The target is UPF0297 protein CD630_12830.

Target sequence: MEKDLDYTMKFEGIPEDRMSVGDTIDFVYKALVEKGYNPINQIIGYLLSGDSSYITSHKNARAIIKKFERDEILEEVITHYLNRK

Starting antibody Fv, numbered sequentially along each chain: VH: EVQLVESGAEVKKPGSSVKVSCKASGDTSSSLLFSWVRQAPGQGLEWMGGIDSTFGIINYAQKFQGRVTITADESTSTAYMELSSLRSEDTAVYYCARITSTRLRSGSYATFMGVWGQGTTVTVSS VL: QSALTQPASVSGSLGQSVTISCTGSSSNIGIGMSVSWYQQHPGKAPNLMIYDTNRASGVSNRFSGSKSGNTASLTISGLQAEDEADYYCSSSESLPDEVFGGGTKLTVL

Predicted structure:
């Protein structure tokens, strides 16, 4: 049985340094929900202001979301939406 | 120079509600980003909730969820906090504070309450 | 309880230095976290002293802030009688949320 789930910075078994933009959005969304925030509001606040204080420090989400530039995050979201069924 | 002026002291009965106002004056050209903090006699500071009117964010501490309502009126630069179903343990001084977030040299942000109201004493007694 | 832990009290003699600690929770969420410090005299509103490691405008250079790991520290040098007050650390979980430490009473001997 695999025991790497206790790895320091876990997200579905993926080390932080190999997370895609999509993985990052999912991780940050979940971290915000776990702390009781409305994740859409907080992510919008960050994307529009550039102020990472809108993202929770819970599970290091604040640092993780900063690994990609905000325009990279926006591109992923817009691309995903435009390619929906 | 920004100043925060709160409404006057209140004496309330258990089960009633109180609404405290916090008017910003001076240089009020920025967003309404406010915090409400209370302090019961002899106790520490307790965050109740906050509002960011720029992005439509209103959050409450879990302890007060369902009893507190925080609003802001941008046209008057005034924030409000209403606490319902008052109990004797709600006797406290209620502060409003303006939240500032500033970018540090490291690129991280520091958030802090640089300007505080004078406090509104709310006494809940039969 | 509180995500920020402070000692309940500290004391120091006139002219000496004291340090007040503020330790984050065991969740190890110290990266990108900044702590602010407030001074409160009896019957008065809190007053911002330090944000992260910077002094607020008008605050004496006797007050300094530092941080290491999950602990922020407020150091007050050259203690004066008027430094006797309650001191609170605070951090933001996610705007506009704030968390306060339990407070530290400083007694100047």
């Amino acid at each position: 049985m695999e025991k790497d789930l206790d790895y320091t910075m876990k997200f579905e078994g993926i080390p932080e340094d190999r997370m895609s933009v999509g993985d990052t959005i999912d991780f940050v969304y979940k971290a915000l929900v776990e702390k009781g925030y409305n994740p859409i509001n907080q992510i919008i606040g960050y994307l529009l202001s550039g102020d990472s204080s809108y993202i929770t420090s819970h599970k290091n989400a604040r640092a993780i979301i900063k690994k990609f530039e905000r325009d990279e995050i926006l591109e992923e979201v817009i691309t995903h939406y435009l390619n929906r069924k | 120079e920004v100043q925060l002026v709160e409404s006057g002291a209140e004496v309330k009965k258990p089960g009633s509600s109180v609404k405290v106002s916090c008017k910003a004056s001076g240089d009020t050209s920025s967003s309404l980003l406010f915090s409400w903090v209370r302090q019961a006699p002899g106790q520490g500071l307790e965050w109740m909730g906050g509002i960011d009117s720029t992005f439509g964010i209103i959050n409450y501490a879990q302890k007060f969820q369902g009893r507190v309502t925080i609003t802001a009126d941008e046209s008057t630069s005034t924030a409000y906090m209403e606490l319902s179903s008052l109990r004797s343990e709600d006797t406290a001084v209620y502060y409003c504070a303006r939240i500032t977030s500033t970018r540090l040299r490291s690129g991280s942000y520091a958030t802090f309450m640089g300007v505080w109201g004078q406090g509104t004493t709310v006494t809940v007694s039969s | 309880q509180s995500a920020l832990t402070q000692p309940a009290s500290v004391s120091g003699s006139l002219g000496q230095s004291v340090t007040i600690s503020c330790t984050g929770s065991s969740s190890n969420i110290g990266i990108g976290m900044s702590v602010s410090w407030y001074q409160q005299h009896p019957g008065k509103a809190p007053n911002l002293m330090i944000y992260d490691t910077n002094r607020a405008s008008g605050v004496s250079n006797r007050f300094s802030g530092s941080k290491s790991g999950n602990t922020a520290s407020l150091t007050i040098s050259g203690l004066q009688a008027e430094d006797e007050a309650d001191y609170y650390c605070s951090s933001s979980e996610s705007l506009p949320d704030e968390v306060f430490g339990g407070g530290t009473k400083l007694t100047v001997l």

All structures and effects on binding described here are computed predictions, plausible but unmeasured.

## Trial 1: light 95

Predicted binding after light L95Q remains comparable, so the starting design stays the incumbent. Leucine and glutamine both lie against target Ser53 and Tyr54 and hydrogen-bond through their backbone to target Gln42 and Ser53. Glutamine adds side-chain hydrogen bonds to target Ser53 and Tyr54, which perhaps only repay the cost of shedding water.

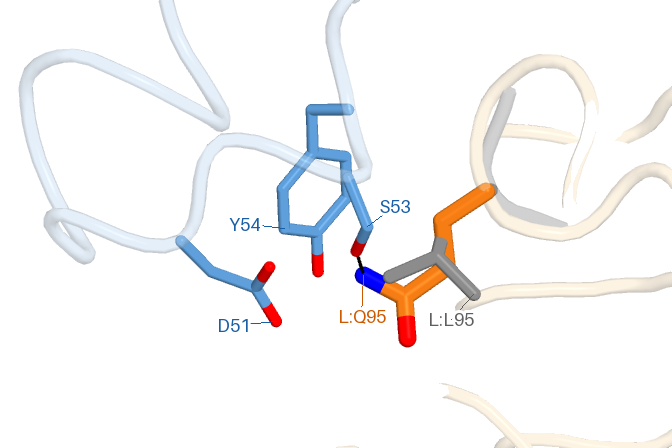
Light L95Q, with the old side chain gray, the new one orange, and target Asp51, Ser53 and Tyr54 blue. Only one of the repeated predictions is pictured each time, with dashes for its possible hydrogen bonds; the discussion ignores those that don't recur across predictions.

## Trial 2: light 29

For light I29K, the prediction is essentially no change. Ile29, in CDR-L1, makes no lasting target contact, and lysine merely grazes target Asn60. The incumbent stays.

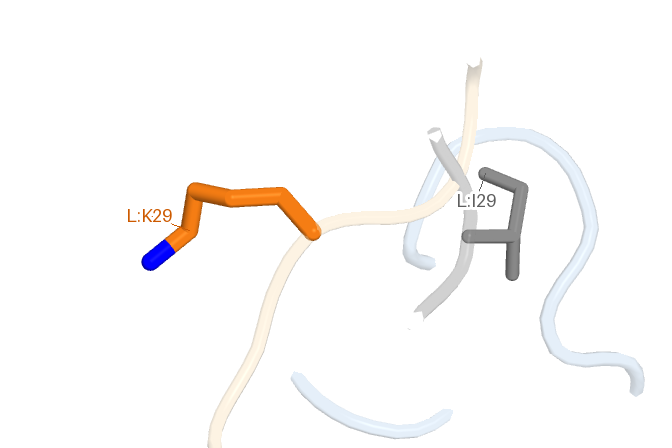
Light I29K, with the old binder superimposed on the new pose.

## Trial 3: heavy 101

The model estimates that heavy S101V greatly diminishes binding. Ser101, in CDR-H3, hydrogen-bonds to target Asp51. Valine has no hydroxyl to offer that carboxylate, a possible cause, although the variant cannot be placed reliably enough to read its contacts.

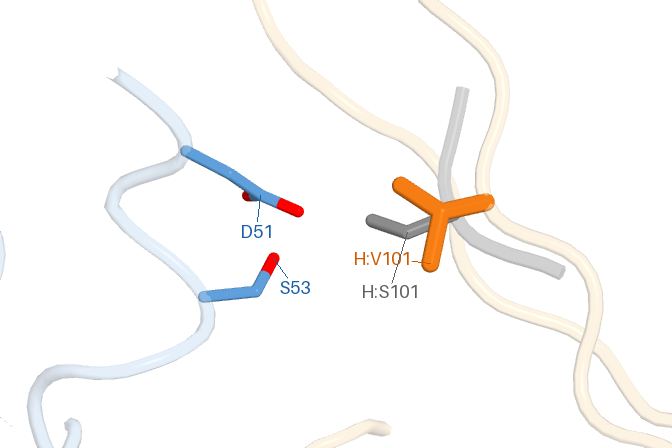
Heavy S101V with target Asp51 and Ser53.

## Trial 4: heavy 101

If heavy S101I is made, binding is likely to be poorer. Isoleucine rests against target Asp51 without serine's hydrogen bond. Both rejected substitutions suggest that this charged group prefers a polar partner.

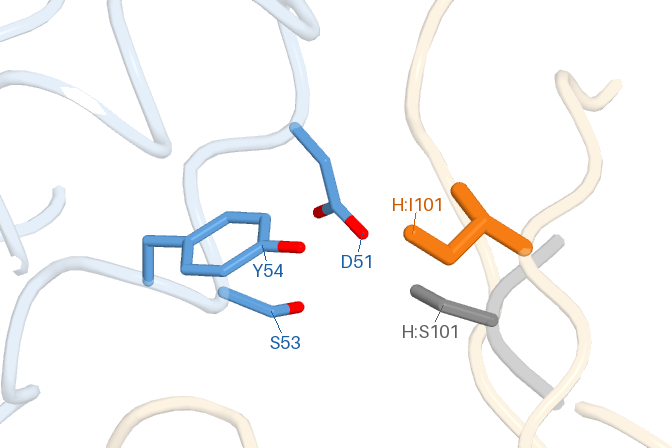
Heavy S101I with target Asp51, Ser53 and Tyr54.

## Trial 5: light 33 and 93

If light M33N/E93L is applied, binding is expected to go up, and this variant becomes the incumbent. Light Met33 only brushes target Arg62, whereas asparagine hydrogen-bonds to target Ser57. Light Leu93 keeps a backbone hydrogen bond to target Arg62 but gives up glutamate's contacts with target Lys35, Tyr37, Thr56 and Ser57. Neighboring light Ser94 also changes partners. This trial cannot assign the gain to either substitution.

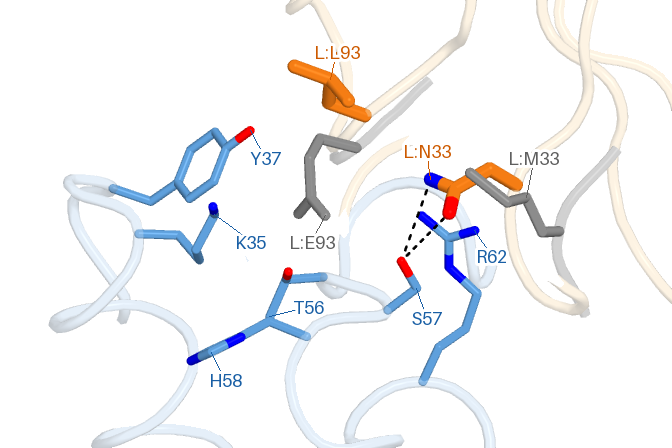
Light M33N/E93L with target Lys35, Tyr37, Thr56, Ser57 and Arg62.

## Trial 6: heavy 57

Modelled binding after heavy I57F deteriorates. Ile57, in CDR-H2, sits against target Asn41 and Tyr54; phenylalanine keeps both and also reaches target Gly45. The contacts do not explain the loss, though the rigid ring may fit awkwardly.

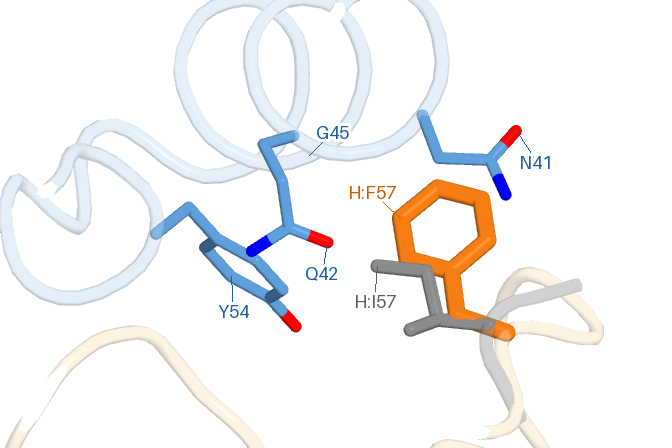
Heavy I57F with target Asn41, Gln42, Gly45 and Tyr54.

## Trial 7: light 94

For light S94V, the prediction is enhanced binding, and the substitution joins the incumbent. Serine, in CDR-L3, touches target Tyr37 and forms hydrogen bonds with it and the backbone of target Thr56. Valine instead nestles among target Tyr37, Gln42, Tyr54 and Thr56. A site bordered by aromatic rings plausibly suits a compact hydrophobic group better than a hydroxyl.

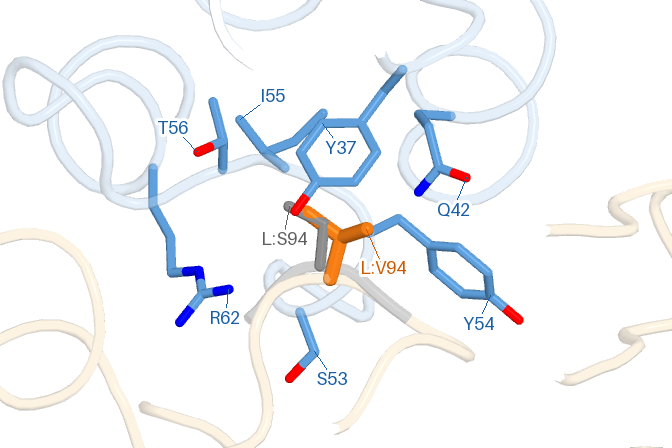
Light S94V with target Tyr37, Gln42, Tyr54 and Thr56.

## Trial 8: light 93

The model estimates that light L93E boosts binding, so the restored glutamate is carried forward. Leucine offers only its backbone bond to target Arg62; glutamate also lies along target Lys35 and Tyr37 and hydrogen-bonds to target Thr56. Elsewhere, heavy Asn59 engages target Tyr37 and Gln42. The result suggests that light M33N supplies the gain in trial 5, although light Val94 has since altered the surroundings.

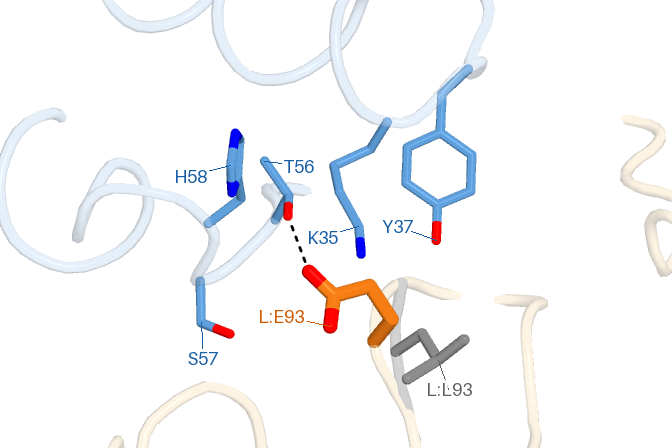
Light L93E with target Lys35, Tyr37, Thr56 and Ser57.

## Trial 9: heavy 57

If heavy I57L is made, binding is likely to be poorer. Both isomers touch target Asn41, Gln42 and Tyr54, but heavy Asn59 loses its hydrogen bond to target Gln42. With phenylalanine also disfavored, isoleucine's beta-branched shape seems to matter beyond its hydrophobicity.

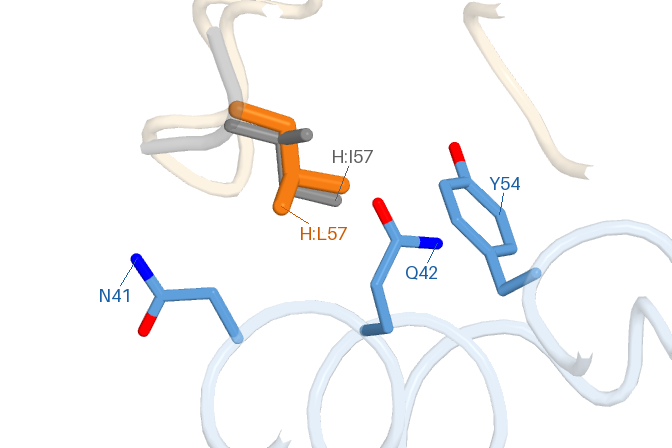
Heavy I57L with target Asn41, Gln42 and Tyr54.

## Trial 10: heavy 109

If heavy Y109N is applied, binding is expected to go down. Tyr109, in CDR-H3, leans on target Asp51 and hydrogen-bonds to the backbone of target Gly50. Asparagine stays against the aspartate and bonds to it instead, apparently a poor exchange for tyrosine's reach and broad ring.

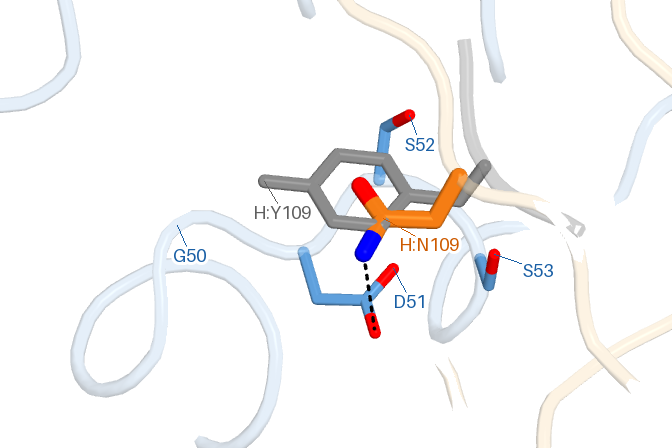
Heavy Y109N with target Gly50, Asp51, Ser52 and Ser53.

## Trial 11: heavy 100

Computed binding after heavy T100E remains comparable, and the incumbent stays. Neither side chain holds a contact with the target, which probably explains why a charge is tolerated beside the sensitive heavy Ser101.

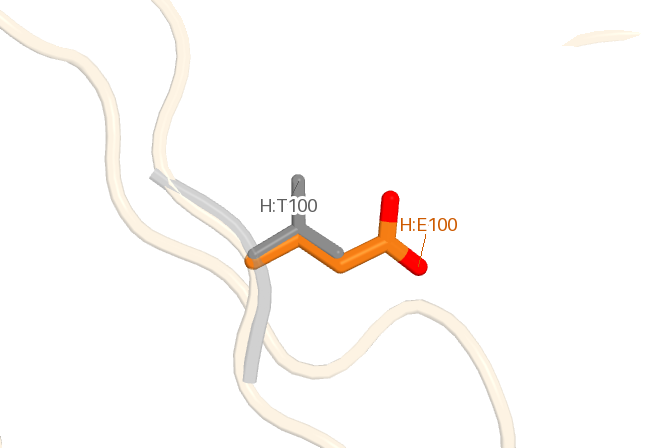
Heavy T100E, with no target residue near enough to draw.

## Trial 12: heavy 52 and 109

For heavy D52I/Y109G, the prediction is sharply reduced binding. Heavy Ile52 still touches target Tyr54 but lacks aspartate's hydrogen bond to it. Heavy Gly109 abandons target Gly50 and Asp51 and only skims target Ser53. Light-chain hydrogen bonds to target Tyr37 and Arg62 also disappear, while new contacts elsewhere evidently fail to compensate. Either substitution, or both, could be responsible.

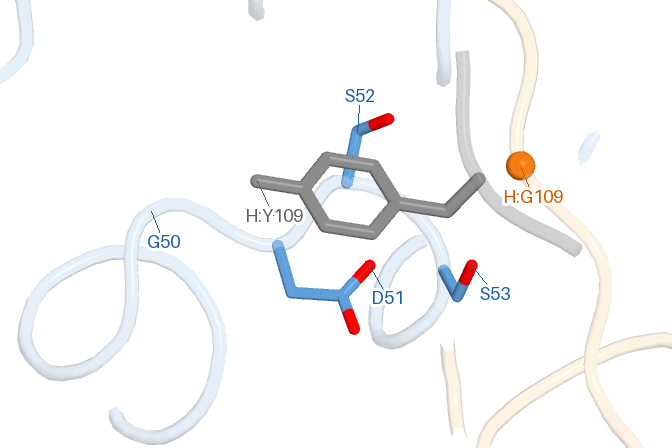
Heavy Y109G with target Gly50, Asp51, Ser52 and Ser53.

## Trial 13: heavy 59 and 109

The model estimates that heavy N59V/Y109K greatly diminishes binding. Heavy Asn59 touches target Tyr37 and hydrogen-bonds to target Gln42, which valine scarcely reaches. Heavy Lys109 trades tyrosine's contacts for a salt bridge to target Asp51, and heavy Phe55 loses touch with target Gly45 and Tyr54. The damage cannot be apportioned, but a new salt bridge clearly guarantees nothing.

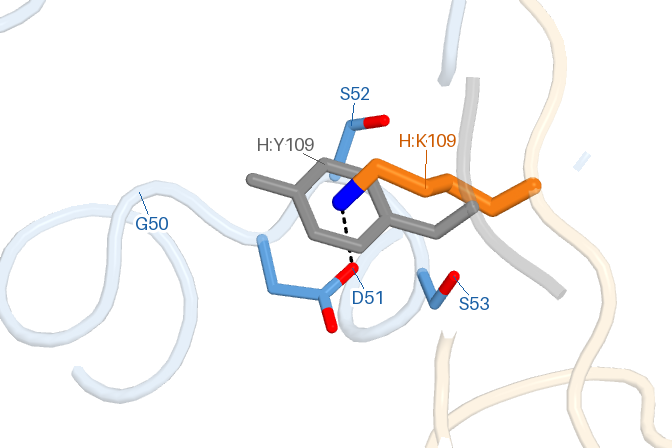
Heavy Y109K with target Gly50, Asp51, Ser52 and Ser53.

## Trial 14: heavy 57 and 109

If heavy I57D/Y109N is made, binding is likely to be far poorer. The modelled arrangement is too uncertain to show what replaces the isoleucine and tyrosine contacts. Because heavy Y109N alone costs less, heavy Asp57 probably adds harm, perhaps by putting a charge where a nonpolar group fits.

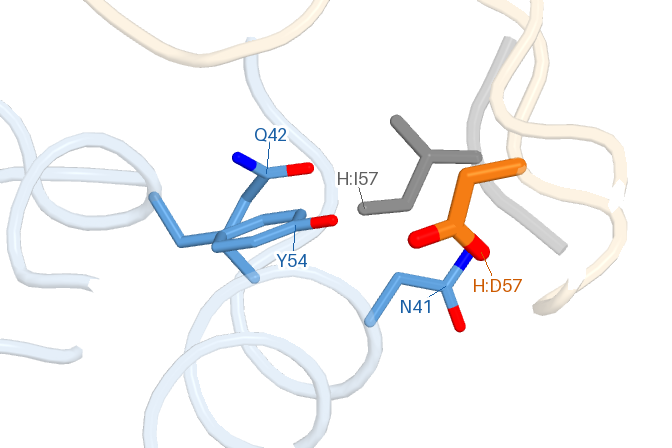
Heavy I57D with target Asn41, Gln42 and Tyr54.

## Trial 15: light 33

If light N33L is applied, binding is expected to stay flat, and the incumbent keeps asparagine. Its hydrogen bonds to target Ser57 and Arg62 give way to glancing contacts from leucine. Those bonds thus appear dispensable, possibly because light Glu93 takes over bonding to target Ser57.

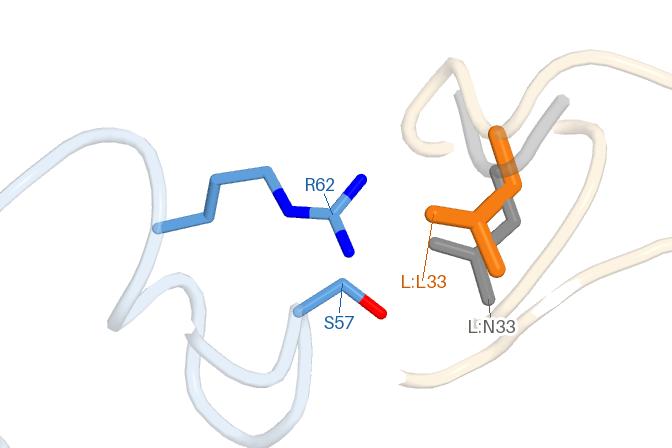
Light N33L with target Ser57 and Arg62.

## Trial 16: heavy 55

Predicted binding after heavy F55T deteriorates severely. Phe55, in CDR-H2, spreads across target Gly45, Leu48, Ser49 and Tyr54, whereas threonine only grazes the leucine. Glycine leaves room on a helix surface, which a ring can presumably fill and a short side chain cannot. Heavy Gly56 also loses its backbone bond to target Asn41.

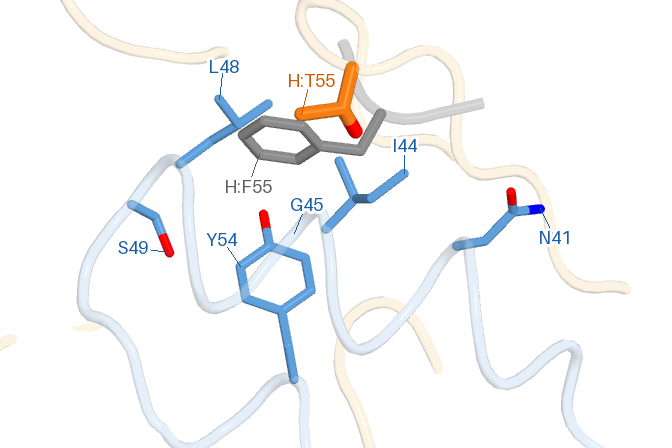
Heavy F55T with target Asn41, Gly45, Leu48, Ser49 and Tyr54.

## Trial 17: light 98

For light E98D, the prediction is no appreciable effect. The substitution preserves the charge, and neither residue consistently touches the target. The incumbent stays.

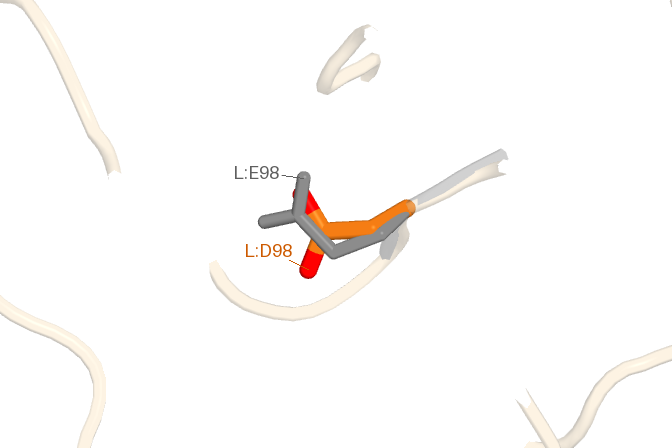
Light E98D, with no target residue near enough to draw.

## Trial 18: heavy 101 and light 33

The model estimates that heavy S101V/light N33R greatly diminishes binding. Valine again forfeits the hydrogen bond to target Asp51. Arginine replaces asparagine's hydrogen bonds with a positive charge near target Arg62. Repulsion is plausible but unproven, since heavy S101V alone is already very damaging in trial 3.

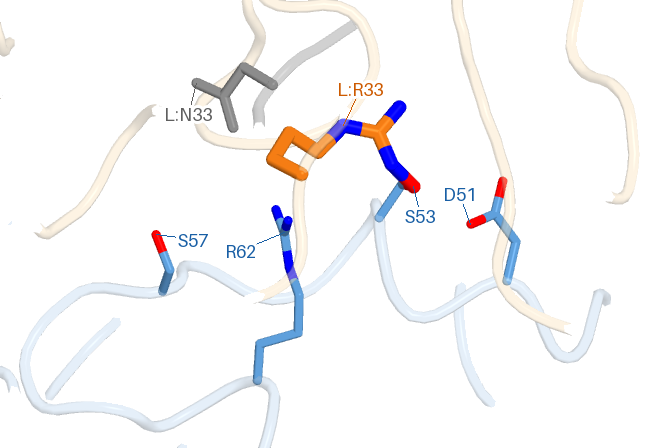
Light N33R with target Asp51, Ser53, Ser57 and Arg62.

## What the target wants

The best design is the incumbent from trial 8. It differs from the start by light M33N/S94V and is predicted to bind far better, with a confidently modelled interface.

Final sequence: VH: EVQLVESGAEVKKPGSSVKVSCKASGDTSSSLLFSWVRQAPGQGLEWMGGIDSTFGIINYAQKFQGRVTITADESTSTAYMELSSLRSEDTAVYYCARITSTRLRSGSYATFMGVWGQGTTVTVSS VL: QSALTQPASVSGSLGQSVTISCTGSSSNIGIGNSVSWYQQHPGKAPNLMIYDTNRASGVSNRFSGSKSGNTASLTISGLQAEDEADYYCSSSEVLPDEVFGGGTKLTVL

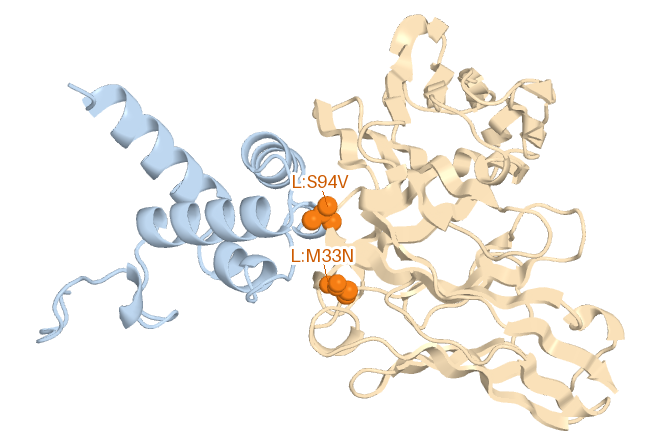
The whole final complex, with the target pale blue, the binder pale orange and side chains that differ from the start as orange spheres.

On the heavy chain, the predictions favor a broad aromatic Phe55 over the target helix at Gly45, and a beta-branched Ile57 against target Asn41, Gln42 and Tyr54. Around target Gly50 and Asp51, they favor the small hydrogen-bond donor heavy Ser101 and the long, hydroxyl-bearing ring of heavy Tyr109. Heavy Asp52 and Asn59 supply polar partners for target Tyr54 and Gln42, though neither is tested alone.

On the light chain, they favor a compact hydrophobic Val94 between target Tyr37 and Tyr54, and Glu93 beside target Lys35 and Thr56. Light position 33 accepts asparagine or leucine, and light position 95, which bonds through its backbone, accepts leucine or glutamine.

The predictions argue against aliphatic replacements for heavy Ser101, reshaping heavy Ile57, removing the rings of heavy Phe55 or Tyr109 and, more tentatively, placing positive charge near target Arg62. The peripheral substitutions at light Ile29, light Glu98 and heavy Thr100 offer no predicted gain.